Biochemist: A glutamate on a strand of the target meets a glutamine, two valines and a lysine from our nanobody's CDR3. The target is a phage ABA sandwich domain-containing protein from Paenibacillus: MTYTVEQIRQQPAGEQLDARLASAFGWEHYFAKTGIVVKRQDGKTFHAHLSTTWSGMELVVEEMRAEYSLELSVPGKRYGDRWAARFGIYSEHAFAETAPHAVAIAALLALKGETA

The starting nanobody, numbered sequentially rather than by an antibody scheme, is: EVQLVESGGGLVQPGGSLRLSCAASGVTYSDNIMGWFRQAPGKGREFVATHVSFEGIRRTNYADSVKGRFTISRDNAGNSVYLQMNSLRAEDTAVYYCLFQPIVNGIVDVDNKYWGQGTQVTVSS

Predicted complex (target, then binder):
Amino acid sequence: MTYTVEQIRQQPAGEQLDARLASAFGWEHYFAKTGIVVKRQDGKTFHAHLSTTWSGMELVVEEMRAEYSLELSVPGKRYGDRWAARFGIYSEHAFAETAPHAVAIAALLALKGETA
Amino acid sequence: EVQLVESGGGLVQPGGSLRLSCAASGVTYSDNIMGWFRQAPGKGREFVATHVSFEGIRRTNYADSVKGRFTISRDNAGNSVYLQMNSLRAEDTAVYYCLFQPIVNGIVDVDNKYWGQGTQVTVSS
């Protein structure tokens, strides 16, 4: 079953969005009390807060930057009062109250558009 | 029940090529990861390549040691995965195992993996 672009845009930050991102990256994971725990193909294991923390956002950016440039805009007049993020020049912008959330959504939009 | 049938292994000289195939049957999850791991004698099983099919996303991942030489692909139906191995080296000698890992409710569980029987690849002059 495939999520639409609108369904992707509406996902809240948190464990479920983090799990979907991890799955899209091919990262094994399980839920723990403190969030999801991720195991990457290289054997590294960590607690992932991909959509809720700046350190989690760094992991998303590092995974995406091999194929995509990142545009990240702070809240202001250009994109309204929310953070705006986009990976690559052909993807649509994602908007959210925080940078990690916006970047997480933007990553899923870019990955979906590449394979559509 | 998922079953995996691997083929394509063999003996090849350094610099040569092989193409591995893995056919999955009994697949009930359209979202999944398929791929290849390998195990040389006396070593642990090591990641080679994966292909993710998840909510319309298709993404490949490679171990650094094989980037540029190996290519993973999947047929249009999504039930078979292939590994094209070019510029083979002695250190690529191993048993290659096909992996199938369902993605259930958006989750790639570390304990929910299916493995093929393995196919021997030997790179020797």
């Amino acid at each position: 079953m495939t999520y639409t672009v609108e369904q992707i845009r509406q996902q809240p930050a948190g464990e479920q969005l983090d799990a979907r991102l991890a799955s899209a990256f091919g990262w094994e994971h399980y839920f723990a009390k403190t969030g999801i725990v991720v195991k990457r193909q290289d054997g590294k294991t960590f607690h992932a807060h991909l959509s809720t923390t700046w350190s989690g956002m760094e992991l998303v950016v590092e995974e995406m930057r091999a194929e995509y440039s990142l545009e990240l805009s702070v809240p202001g007049k250009r994109y309204g009062d929310r953070w705006a993020a986009r990976f690559g020049i052909y993807s649509e912008h994602a908007f959210a109250e925080t940078a990690p959330h916006a970047v997480a959504i933007a990553a899923l939009l870019a990955l979906k558009g590449e394979t559509a | 029940e998922v079953q995996l049938v691997e083929s394509g292994g063999g003996l090849v000289q350094p610099g040569g090529s092989l193409r591995l195939s893995c056919a999955a049957s009994g697949v009930t999850y359209s979202d999944n990861i398929m791929g290849w791991f390998r195990q040389a004698p006396g070593k642990g099983r090591e990641f080679v390549a994966t292909h993710v099919s998840f909510e319309g996303i298709r993404r490949t991942n490679y171990a650094d040691s094989v980037k540029g030489r190996f290519t993973i692909s999947r047929d249009n139906a999504g039930n078979s995965v292939y590994l094209q191995m070019n510029s083979l080296r002695a250190e690529d000698t191993a048993v290659y195992y096909c992996l199938f890992q369902p993605i259930v409710n958006g989750i790639v569980d570390v304990d929910n993996k299916y493995w093929g029987q393995g196919t021997q690849v030997t790179v020797s002059s």

Structural biologist: That is the target's E28. Nearby, the binder's CDR2 lies against target helices. Every structure and binding effect here is computed, not measured.

Biochemist: What does I57→Q do in the binder's CDR2?

Structural biologist: It ranks far worse than the start, our incumbent. I57 rests against the target's helical L111, whereas the candidate has no reliable pose. A polar amide is probably a poor partner for that leucine.

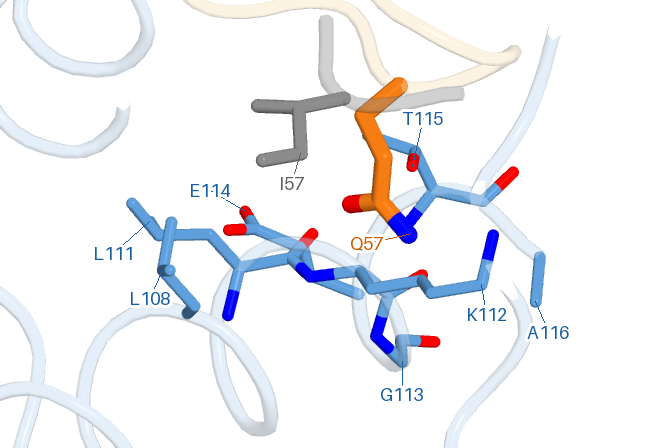
I57→Q overlaid on the incumbent's pose near target L111 and T115, with the old side chain gray, the new one orange and target residues blue. In every panel, a dashed line is a polar contact in that particular model; the text follows the consensus of the predictions, so the two can differ.

Biochemist: And F54→P, in the same loop?

Structural biologist: Predicted affinity is far lower. The binder's F54 covers the target's R20, S23 and A24, and with proline no convincing pose emerges. Proline offers less surface and constrains the backbone, and either could matter.

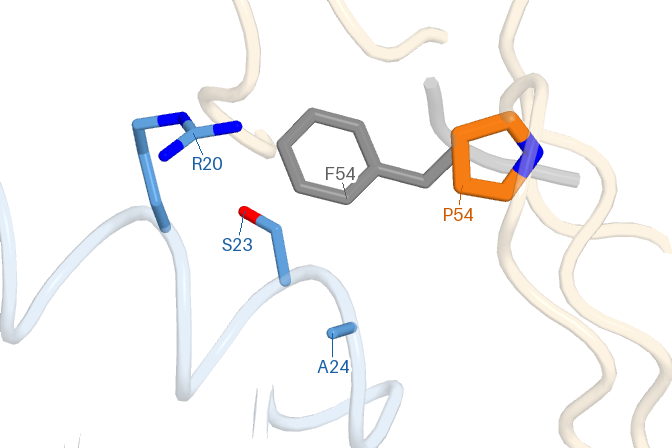
F54→P overlaid on the incumbent's pose, beside target R20, S23 and A24.

Biochemist: What about S30→P + G56→R + K113→E?

Structural biologist: Together they are predicted to destabilize the complex severely, leaving its geometry uncertain. In the incumbent, CDR1's S30 has no lasting contact, G56's backbone hydrogen-bonds to target T115, and CDR3's K113 forms a salt bridge with target E28. Charge reversal there could be repulsive, but no edit is isolated.

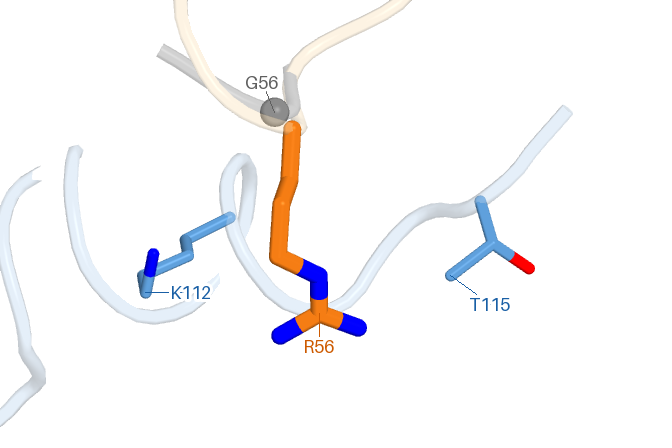
G56→R, with target K112 and T115.

Biochemist: How does F54→E + G56→N + V108→N fare?

Structural biologist: Far worse in rank, with no dependable pose. Besides replacing the binder's aromatic ring and glycine, it alters V108, which nestles against the target's S23, E28 and H29 and pairs backbones with H29. Making hydrophobic contacts polar may be costly, though the effects are inseparable.

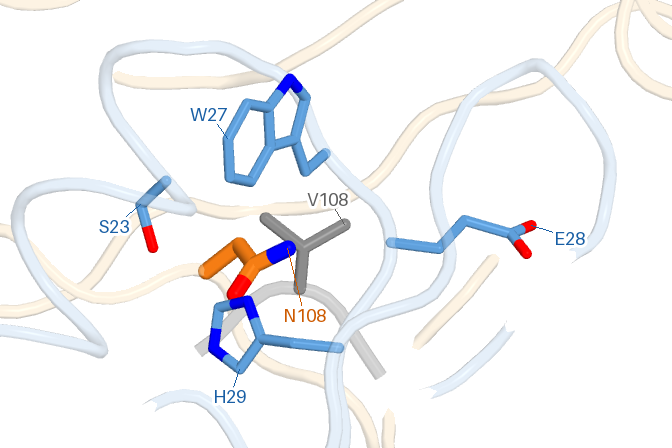
V108→N among target S23, W27, E28 and H29.

Biochemist: Take R59→I, in CDR2.

Structural biologist: Predicted affinity falls sharply, and the binder's placement becomes unclear. R59 leans on the target's F25 and forms salt bridges with its E63 and E67. Isoleucine keeps hydrophobic character but lacks the charge and reach those glutamates appear to need.

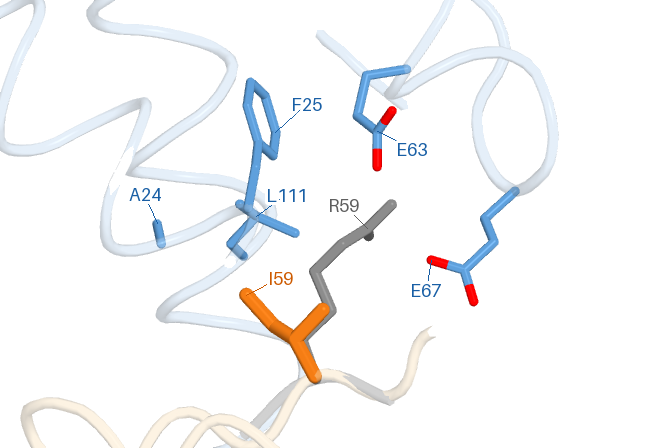
R59→I overlaid on the incumbent's pose, near target F25, E63 and E67.

Biochemist: And D111→G in CDR3?

Structural biologist: It ranks about level, so the incumbent stays. Neither residue keeps in contact with the target, suggesting the aspartate contributes little. Elsewhere, the binder's E55 gains a backbone hydrogen bond to target K112, without evident benefit.

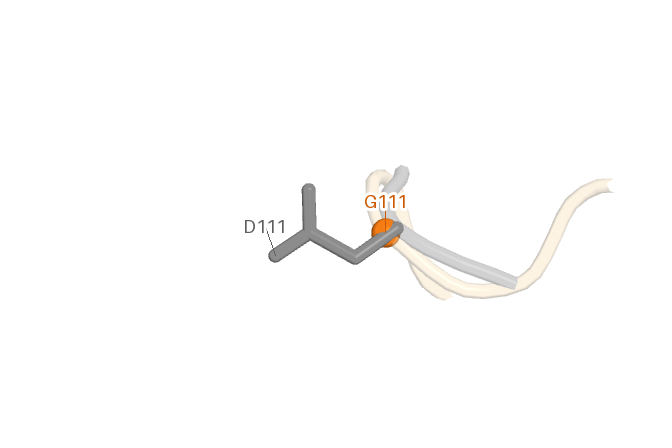
D111→G, with no target residue close enough to draw.

Biochemist: What comes of V52→F + R59→M + K113→Y?

Structural biologist: This candidate ranks far worse and finds no trustworthy pose. CDR2's V52 only grazes the target from S23 to G26, so a ring might either fill space or crowd it. The other edits remove the binder's positive charges facing target E63, E67 and E28. That echoes R59→I, without proving the cause.

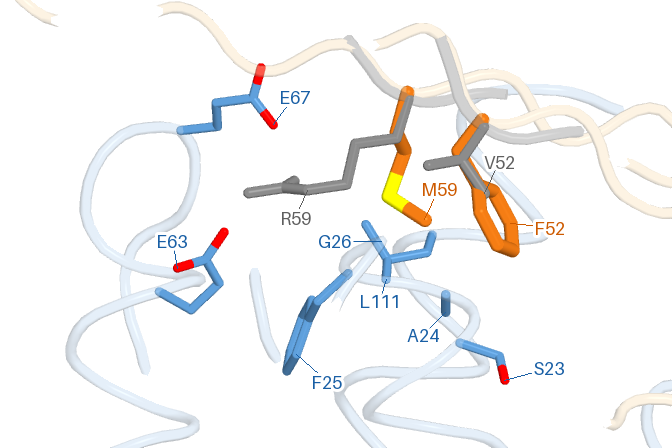
R59→M and V52→F overlaid on the incumbent's pose, near target S23 to G26, E63 and E67.

Biochemist: And S30→P + I103→W + K113→T?

Structural biologist: The combination is predicted to destabilize the complex greatly, and its pose is unresolved. CDR3's I103, which just brushes target S23, becomes much bulkier, and the lysine facing target E28 disappears. Every candidate replacing K113 so far ranks far worse, but each carries other edits.

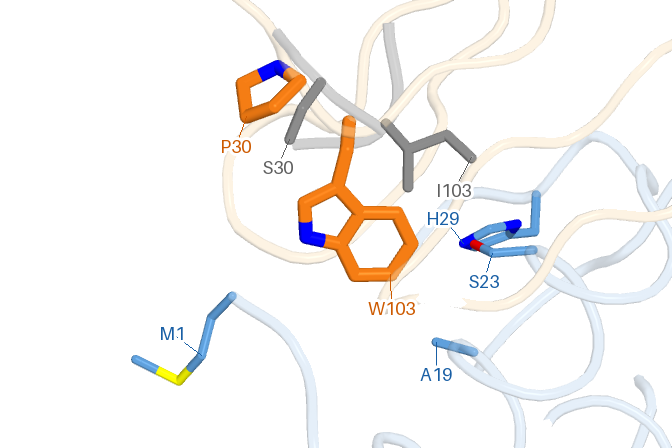
I103→W and S30→P, with target M1, A19, S23 and H29.

Biochemist: What does G56→L do alone?

Structural biologist: It ranks worse. The binder's backbone hydrogen bond to target T115 goes, and leucine merely skims the target's T2, K112 and E114. Glycine may permit a backbone shape that larger residues disfavor, which would also fit the arginine and asparagine candidates.

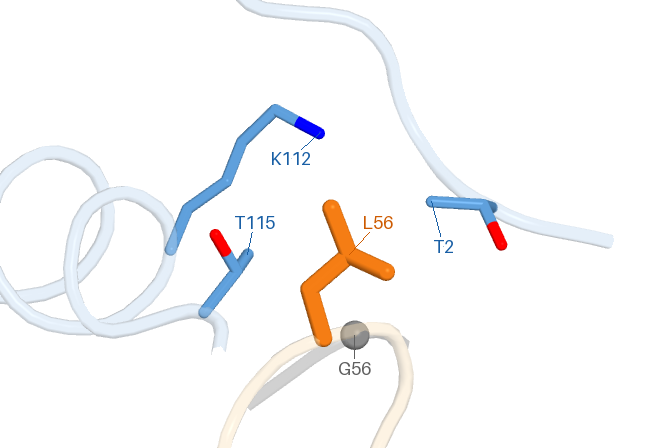
G56→L near target T2, K112 and T115.

Biochemist: How about I103→Y?

Structural biologist: Predicted affinity is essentially unchanged. Tyrosine turns a glancing contact with target S23 into packing and a hydrogen bond to its backbone. However, the binder's Q101 stops packing against target E28, while V108 loses its packing with S23 and a hydrogen bond to H29. Gains and losses may cancel, and the edit is not kept.

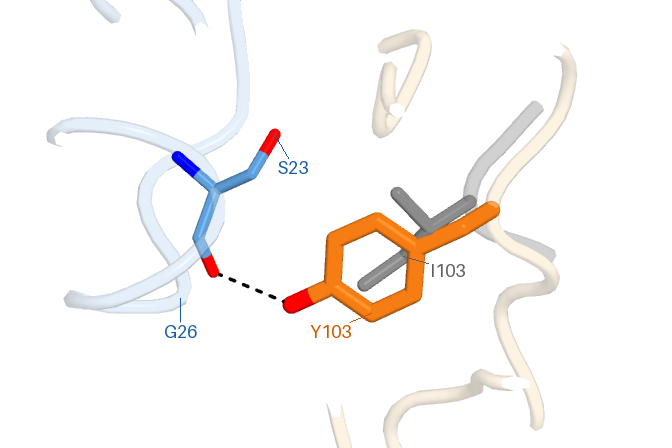
I103→Y beside target S23 and G26.

Biochemist: And V110→P, further along CDR3?

Structural biologist: It is predicted to stabilize the complex and becomes the incumbent. Valine lies against the target's E28 and Y30. Proline keeps only E28, but the binder's V108 now also reaches target W27. Perhaps the rigid ring holds the loop in a shape that suits the target's strand.

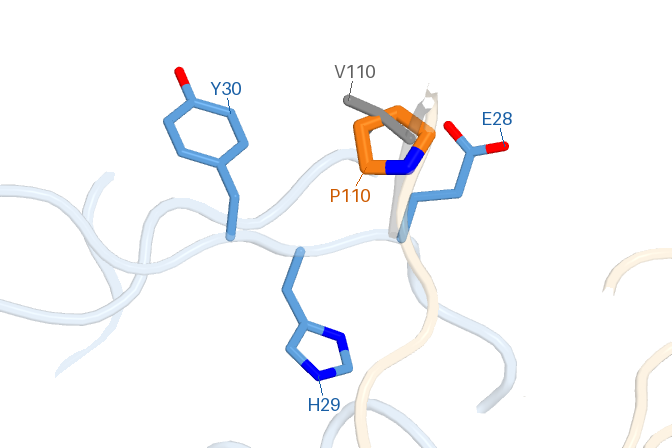
V110→P next to target E28, H29 and Y30.

Biochemist: On that incumbent, what does I33→V do in CDR1?

Structural biologist: The ranking hardly moves, and isoleucine stays. The shorter valine loses contact with target G26, so that packing seems dispensable.

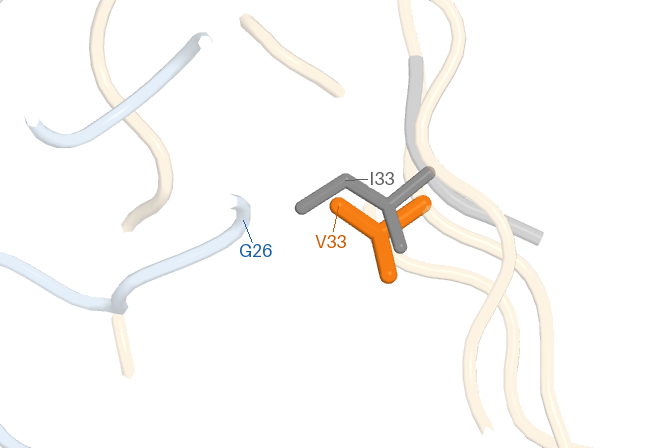
I33→V beside target G26.

Biochemist: And D31→E, also in CDR1?

Structural biologist: Predicted affinity stays about the same, as does the incumbent. Both acids sit at the fringe of the target's M1, so extra length alone apparently adds little.

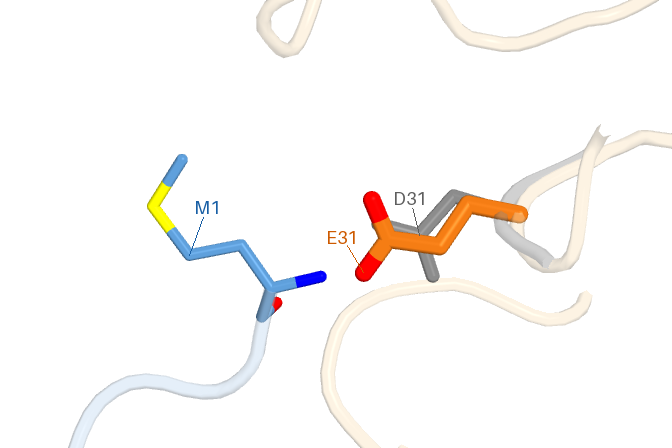
D31→E near target M1.

Biochemist: What about F54→I?

Structural biologist: It ranks far worse. Isoleucine retains target A24 but loses R20 and S23. The binder's I57 picks up A24, while V108 loses target W27. Taken with the proline and glutamate candidates, this suggests the helix needs a broad aromatic face, beyond simple hydrophobicity.

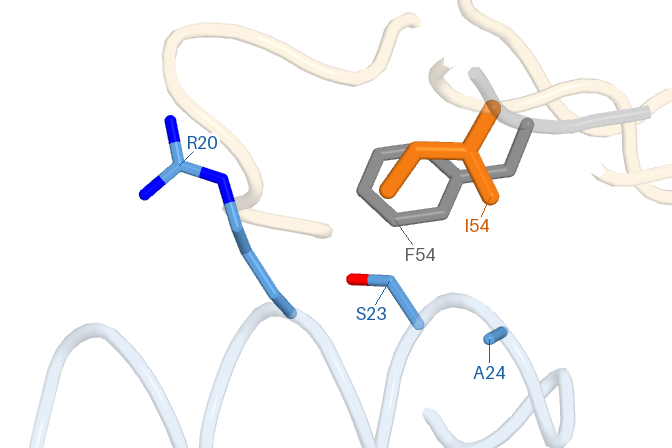
F54→I against target R20, S23 and A24.

Biochemist: How does D31→E + T50→L + N105→G fare?

Structural biologist: Predicted affinity is higher, and all three enter the incumbent. E31 now hydrogen-bonds to the backbone of target M1. In CDR2, L50 sits against target Q41, which threonine scarcely reaches. CDR3's position 105 has no persistent contact either way, and the binder's R59 loses its packing with target F25. D31→E alone makes little difference, so leucine's added surface or glycine's flexibility may help, but neither is isolated.

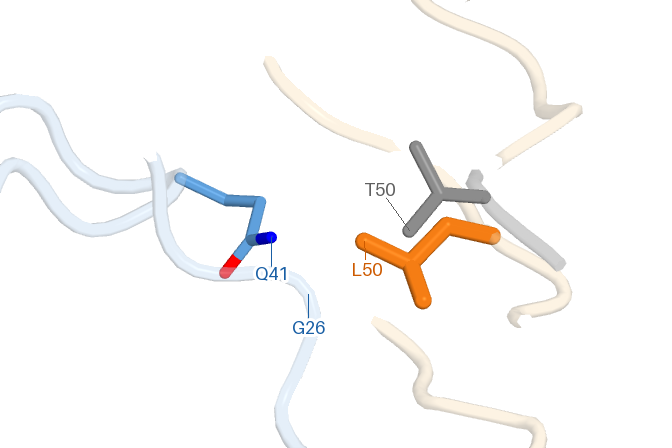
T50→L near target G26 and Q41.

Biochemist: And Q101→K in CDR3?

Structural biologist: It ranks better and is carried forward. Glutamine packs against target E28 and hydrogen-bonds to it. Lysine keeps the packing, forms a salt bridge instead, and hydrogen-bonds to the backbone of target G26. A positive charge plausibly complements that glutamate better than a neutral amide.

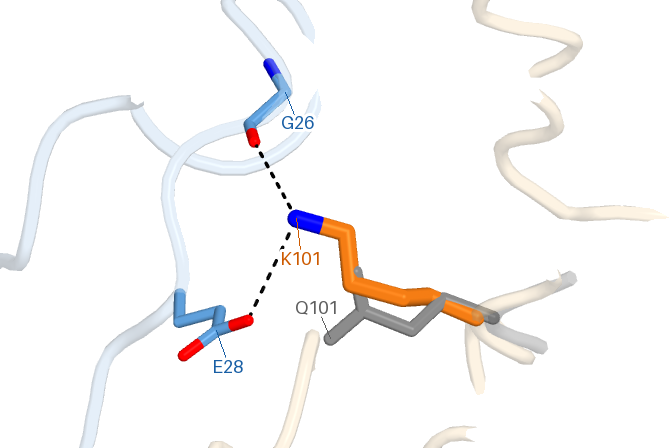
Q101→K with target G26 and E28.

Biochemist: Which design is best overall?

Structural biologist: The one carrying D31→E + T50→L + Q101→K + N105→G + V110→P. It ranks far better than the start, with a confidently predicted interface: EVQLVESGGGLVQPGGSLRLSCAASGVTYSENIMGWFRQAPGKGREFVALHVSFEGIRRTNYADSVKGRFTISRDNAGNSVYLQMNSLRAEDTAVYYCLFKPIVGGIVDPDNKYWGQGTQVTVSS

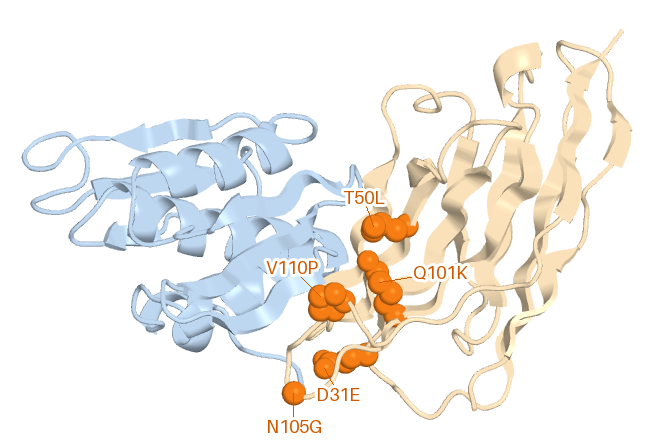
The final complex, target pale blue and binder pale orange, with side chains that differ from the start as orange spheres.

Biochemist: So what does this target want from a binder?

Structural biologist: The predictions favor positive charge opposite its glutamates: the binder's R59 for target E63 and E67, and K101 for E28. K113 probably belongs there too, though it is never edited alone and sits near the target's like-charged K39.

Against the target's helices, they favor an aromatic F54 over R20, S23 and A24, a hydrophobic I57 on L111, and glycine at 56 beside T115. Along its strand, they favor a rigid proline at binder position 110, with V108 preserving the backbone pairing to target H29. The binder's L50 against target Q41 is supported only in combination.

Binder positions 31, 33 and 111 tolerate the edits tried, as does 103 with tyrosine. What the predictions disfavor is removing the ring at 54, making 57 polar, enlarging 56 or stripping the charge from 59.